# Substitutions in a minibinder against Aspergillus eIF5A

Our target is eukaryotic translation initiation factor 5A (eIF5A) from Aspergillus.

Target sequence: MSDNEVRTHTTFPMTNSDMKKGGHIMIKGRPCKIVEMSTSKTGRHGHAKVHFVGIDIFTGKKLEDIAPSTHTSDVPVVHRAEYRLDGIDDDDEYLLLTDMNGNTKNDVPVPQDDLGLIVKDRLDNGDSSFVTIVSAMGEDACINIREAE

Starting binder sequence: MELLSRDLTPRERRLFEAFMAEALEHYLEFFGGTREEFERIVERNADAEMRSFRAHLRWLEREERRR

Structure prediction before any mutation:
């Protein structure tokens, strides 16, 4: 157990009119990928509003928000990296991972969906695998697995 | 960006530069813009940017104290 690892917790502000589909935005305290957005003008004086539809990158839930185009919203910094899958801890709660420098990372939860089943199956078969870990706002999640080729 | 960092200690300035470098990398990757466009966004939102950095520093201090 390493309690020396520090999760990233970084946002930066951007004007809502500068946002685009495929980017990221904080909605209701959650880091979201923008999957749809639209701008509407509510008056003849050009006071535009932006409607965001985002997907929480960790839970997969759809969240929506509307805000003035001239106001700012927080953009979460999102990181992705591949790690070698070494195993699962004794309690089946966390993945045991190694980065490309040989450093261990053991604080990522085992996925609770079908991906978790695939992870366990590959370990049971002795397969060499790499996993993709997404990180934002102090959370980590395994979002993919591939064969080591 | 230099104007934003003038009141920071040398340690805080190094942390600010790292903080902004991560934000820039994210902007370039996911928003497909240029460094110059990012710098204009930061200038337009200078107060908000500094508030974000100060919150980041407070979070780092809390994590350090949890040891």

Every structure and effect we discuss is computed, by scoring predicted interfaces, and none is measured.

## Variant 1: F31->Q

We begin with F31->Q in the binder's second helix, and it is inferior by the score to the starting design, our first reference. F31 rests against target M14, M19, G23 and V75, and its backbone hydrogen-bonds to target K20. With glutamine, the binder cannot be placed reliably. A polar amide probably suits this largely nonpolar patch poorly.

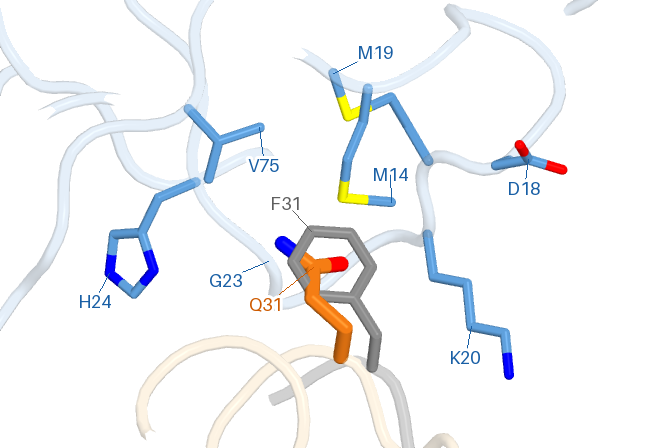
F31->Q near target M14, M19, G23 and V75, with the old side chain gray, the new one orange and target residues blue. These views use one predicted model apiece and draw its polar contacts as dashes; only those that persist from model to model count as bonds in the text.

## Variant 2: A48->L

With A48->L, in the fourth helix, predicted affinity falls sharply. The alanine sits against the ring of target P13, whereas the leucine variant has no dependable binding arrangement. Its branched side chain may fit awkwardly, but we have no contacts to confirm that. A48 stays.

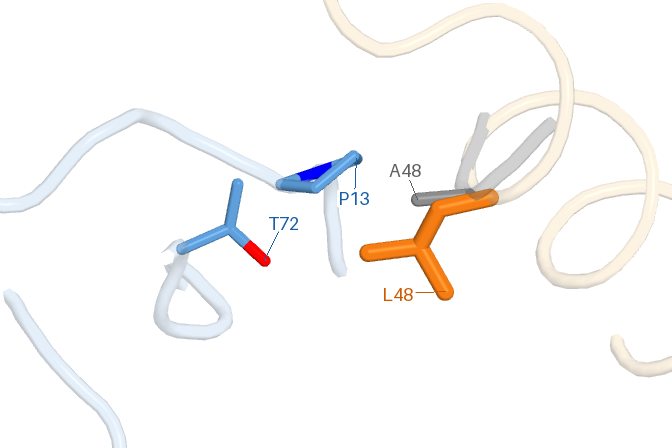
A48->L, laid onto the reference pose, beside target P13 and T72.

## Variant 3: R67->L

R67->L, at the binder's very end, is predicted to be helpful. The arginine only grazes target V6, and the leucine makes no consistent contact with the target, so the contacts leave this gain unexplained. We carry L67 forward in the new reference.

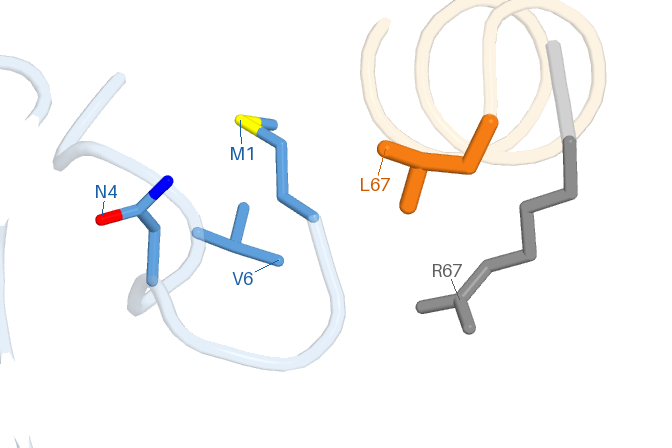
R67->L with target M1, N4 and V6.

## Variant 4: E49->Q + L60->H

Next comes a pair in the fourth helix, E49->Q + L60->H, and predicted affinity holds about level. Q49 lies against target P13 just as the glutamate does. H60 replaces a faint touch on target V6 with packing against M1 and E5 and a hydrogen bond to the E5 backbone.

Elsewhere, among other shifts, binder E22 trades a hydrogen bond to target T10 for a salt bridge with R7, and binder W59 leaves target V6. Gains and losses may cancel, and the reference stands.

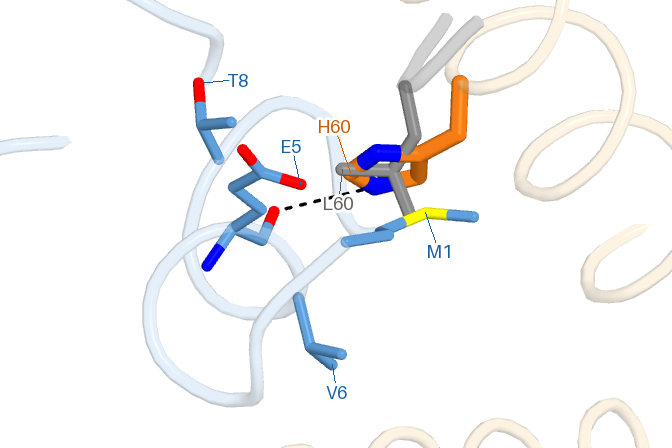
L60->H with target M1, E5, V6 and T8.

## Variant 5: F31->Q

On the reference carrying L67, F31->Q is predicted to be very harmful. The phenylalanine spans target M14, M19, K20, G23 and V75, while glutamine keeps only M14 and loses the backbone hydrogen bond to K20. Binder F30 picks up target V78, apparently too little to replace the ring's broad coverage.

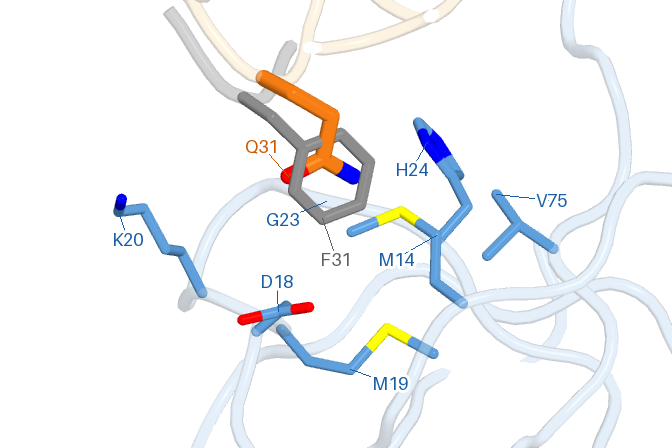
F31->Q among target M14, M19, K20, G23 and V75.

## Variant 6: R66->L

R66->L, at the end of the fourth helix, is inferior by the score. Neither side chain holds a lasting contact with the target, so the interface offers us no explanation. We keep R66.

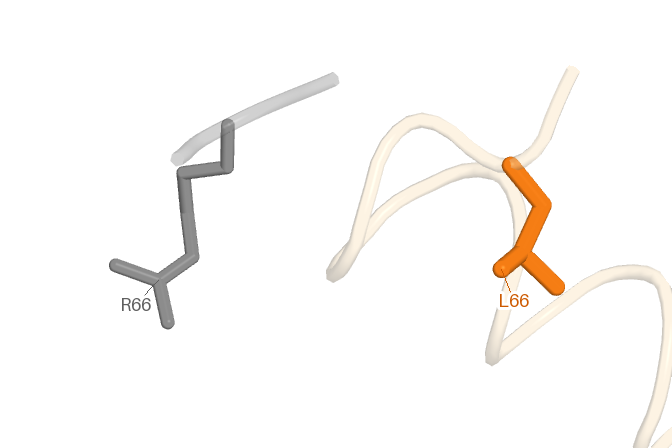
R66->L, with the old binder laid onto the new pose and no target residue close enough to draw.

## Variant 7: F19->N + H26->D

Predicted affinity falls steeply with F19->N + H26->D, both in the second helix. In the reference, F19 leans on target T10. H26 nestles among target F12, H24, V77 and V78 and hydrogen-bonds to the backbone of P76 and V78. The variant yields no trustworthy pose. Exchanging rings for short polar groups plausibly removes important packing, though we cannot divide the blame between the substitutions.

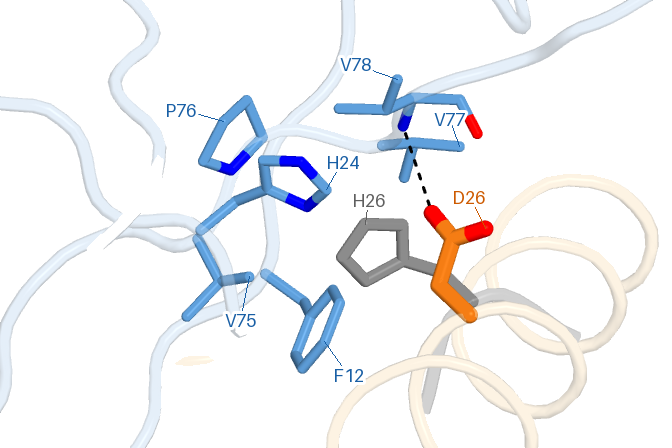
H26->D with target F12, H24, P76, V77 and V78.

## Variant 8: F19->Y

Now take F19->Y, which is superior by the score. Tyrosine preserves the ring's contact with target T10 and adds a hydrogen bond to the T11 backbone. The likely advantage is a hydroxyl that finds a partner at no cost in packing.

Other contacts appear too: binder I41 meets target D18, binder N45 hydrogen-bonds to target T15, and binder S52 to the backbone of target T11. Y19 joins the reference.

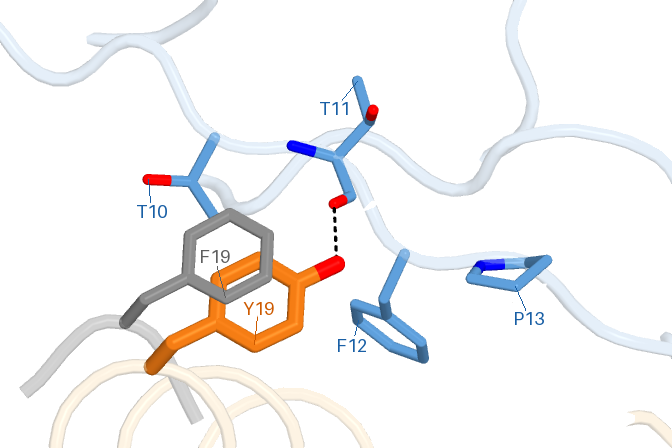
F19->Y alongside target T10, T11, F12 and P13.

## Variant 9: F30->Y

F30->Y, further along the second helix, is predicted to be strongly harmful. F30 lies against target H24, but with tyrosine the binder's placement becomes uncertain. We therefore cannot tell what the added hydroxyl does, and the reference is unchanged.

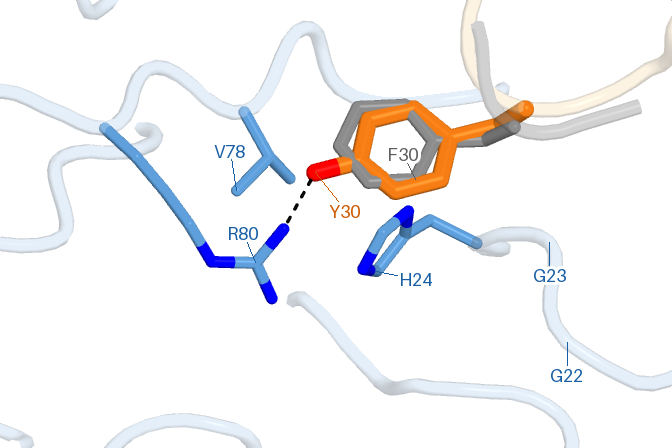
F30->Y near target G23, H24, V78 and R80.

## Variant 10: F31->Q

With Y19 in place, F31->Q is far inferior by the score. Glutamine again reaches only target M14, giving up M19, G23 and V75. This reference has no hydrogen bond from F31 to target K20 to lose, which points to nonpolar packing as the main cost.

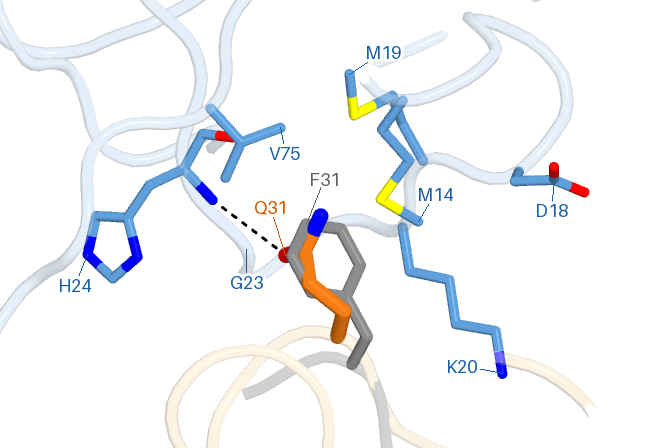
F31->Q facing target M14, M19, G23 and V75.

## Variant 11: A23->S

When we make A23->S in the second helix, predicted affinity falls a long way. The alanine's methyl group meets the ring of target F12, and the serine variant has no reliably modelled pose. The contacts do not explain so large an effect from so small a change. We retain A23.

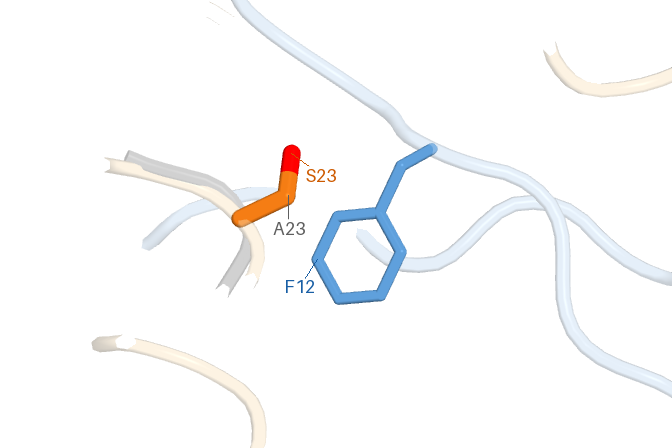
A23->S, laid onto the reference pose, beside target F12.

## Variant 12: F30->Y + E49->T

The combination F30->Y + E49->T is predicted to be helpful. Y30 stays against target H24 and gains a hydrogen bond to R80. The shorter T49 only brushes target P13, where glutamate packs, and binder H56 loses its packing with target T10.

Recall that F30->Y alone fares much worse on this same reference. Its effect thus appears to depend on position 49, in a way the contacts do not reveal. We have no variant with E49->T alone, so we credit the pair and carry both forward.

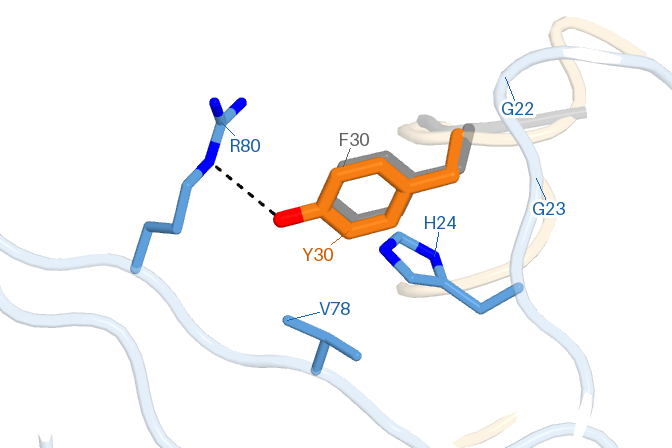
F30->Y with target G23, H24, V78 and R80.

## Variant 13: A23->S

On this new reference, A23->S is predicted to be harmless, with no clear gain. Serine sits against target F12 as alanine does, while binder E22 gains target V77 and binder W59 loses target V6. Set beside variant 11, this suggests that tolerance for serine depends on the surrounding sequence. The reference keeps alanine.

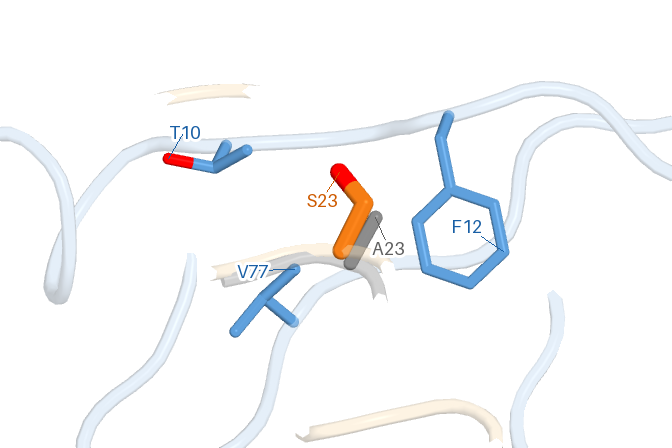
A23->S with target T10, F12 and V77.

## Variant 14: Y27->F + S52->A

Y27->F + S52->A removes a hydroxyl from each of the second and fourth helices, and predicted affinity hardly moves. F27 still covers target M14, and A52, like serine, only skims target T11 and P13. Binder H56 regains target T10. Neither hydroxyl seems essential here, but we do not adopt the pair.

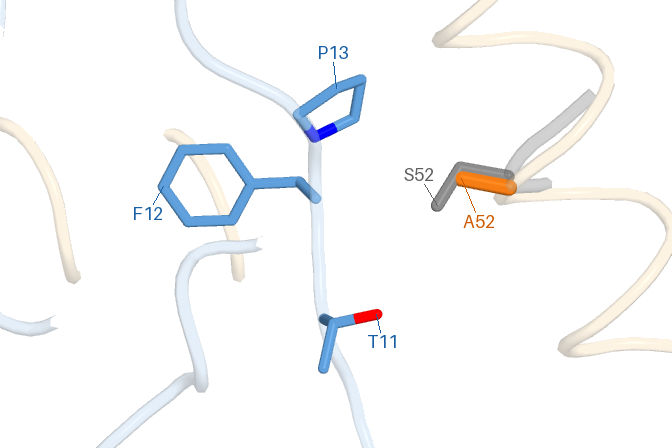
S52->A near target T11, F12 and P13.

## Variant 15: F31->K

With F31->K, predicted affinity falls. The ring's packing against target M14, M19, G23 and V75 gives way to a glancing contact with K20. Lysine is long, but its flexible chain and charged tip are presumably a poor substitute for a flat hydrophobic surface.

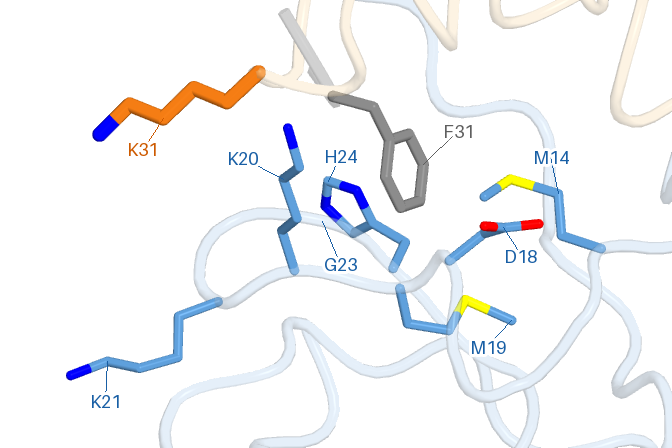
F31->K with target M14, M19, K20 and G23.

## Variant 16: F31->Q

F31->Q, now alongside Y30 and T49, is inferior by the score. Once more, only target M14 remains from the patch that phenylalanine covers. Binder L67 gains contact with target M1, yet the preference for F31 holds, as it does on each earlier reference.

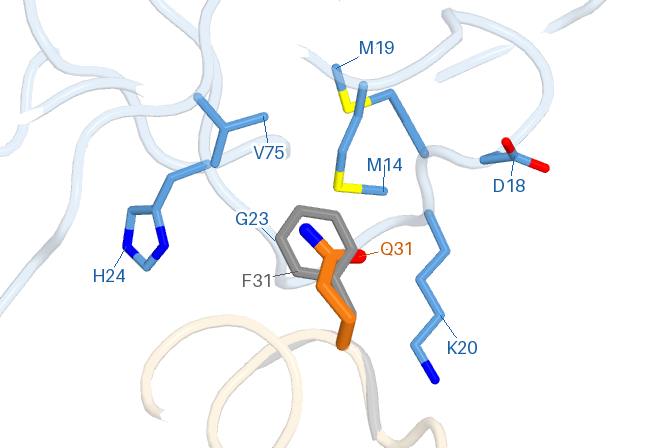
F31->Q beside target M14, M19, G23 and V75.

## Variant 17: A48->E

A48->E is roughly level with the reference by the score. Glutamate maintains the contact with target P13 and extends to T72, while binder E22 gains target V77. So a larger residue can fit here, and size alone is unlikely to explain the leucine result, although that comes from a different reference. We stay with alanine.

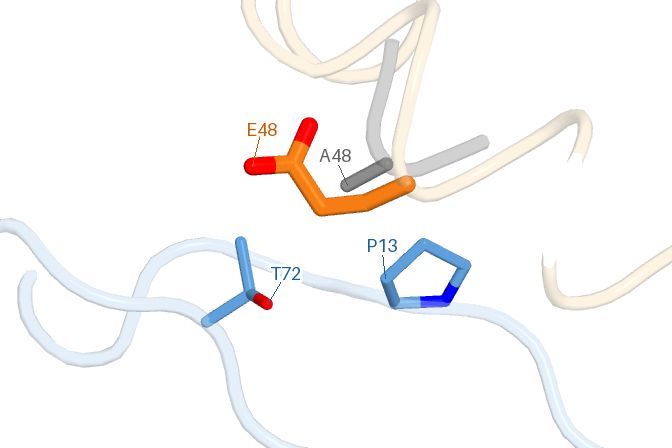
A48->E with target P13 and T72.

## Variant 18: N45->H

N45->H, in the loop before the fourth helix, is predicted to be highly harmful. Locally we see little difference, since both residues hydrogen-bond to target T15 and lie against T72. The losses come elsewhere: binder F31, I41 and W59 part from target G23, D18 and V6, respectively. Perhaps the bulkier ring shifts how the whole binder sits. N45 remains.

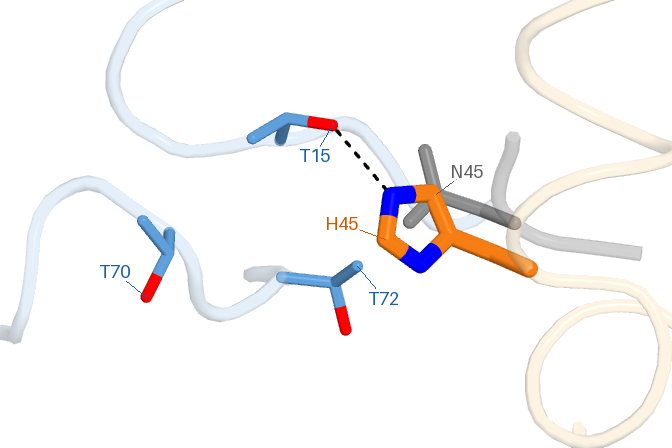
N45->H with target T15, T70 and T72.

## Variant 19: E22->D

E22->D, in the second helix, leaves predicted affinity essentially unchanged. Glutamate hydrogen-bonds to target H79, whereas the shorter aspartate rests against target R7 and forms a salt bridge with it. One polar partner seems to compensate for the other, and we keep E22.

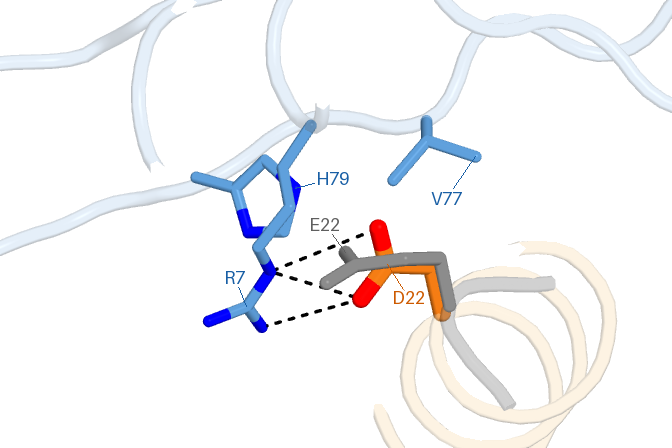
E22->D with target R7, V77 and H79.

## F19->Y + F30->Y + E49->T + R67->L

Our best design overall is variant 12. It is far superior to the start by the score, and its interface is predicted with confidence.

Final binder sequence: MELLSRDLTPRERRLFEAYMAEALEHYLEYFGGTREEFERIVERNADATMRSFRAHLRWLEREERRL

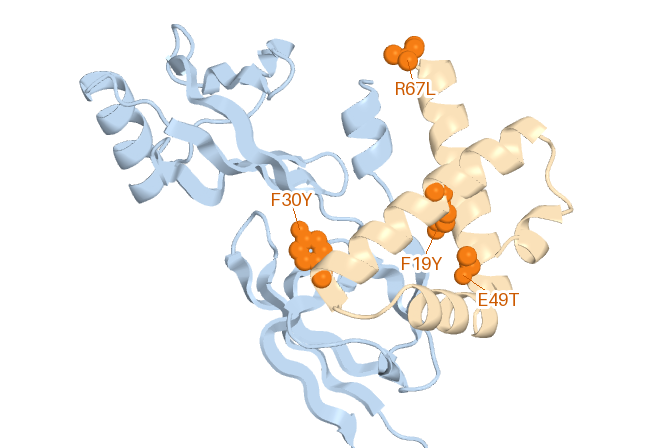
The whole final complex, with the target pale blue, the binder pale orange and side chains that differ from the start as orange spheres.

So what does this target want? The predictions favor a second helix rich in rings. The clearest case is binder F31, covering target M14, M19, G23 and V75. Binder Y19 combines packing with a hydrogen bond to the target T11 backbone, and binder Y30 reaches target R80, though it is favored only together with T49. Binder H26 engages target F12, H24 and P76 through V78, but is never changed alone. Either tyrosine or phenylalanine appears to serve at binder position 27.

Around that core, the modelled interface places binder A23 and F38 against target F12, binder A48 against target P13, and binder I41 and R44 at target D18. Compact N45 on the binder bonds to target T15, and binder W59 covers the target's N-terminal stretch. Binder position 22 accepts either acidic residue, and L67 is favored for reasons we cannot see.

The predictions argue against glutamine or lysine at binder position 31, short polar residues at 19 and 26 together, histidine at 45, and leucine at 48 or 66, while serine at 23 is tolerated in only one background. They favor preserving aromatic packing, adding hydrogen bonds where that packing survives, and judging each substitution in the sequence that will carry it.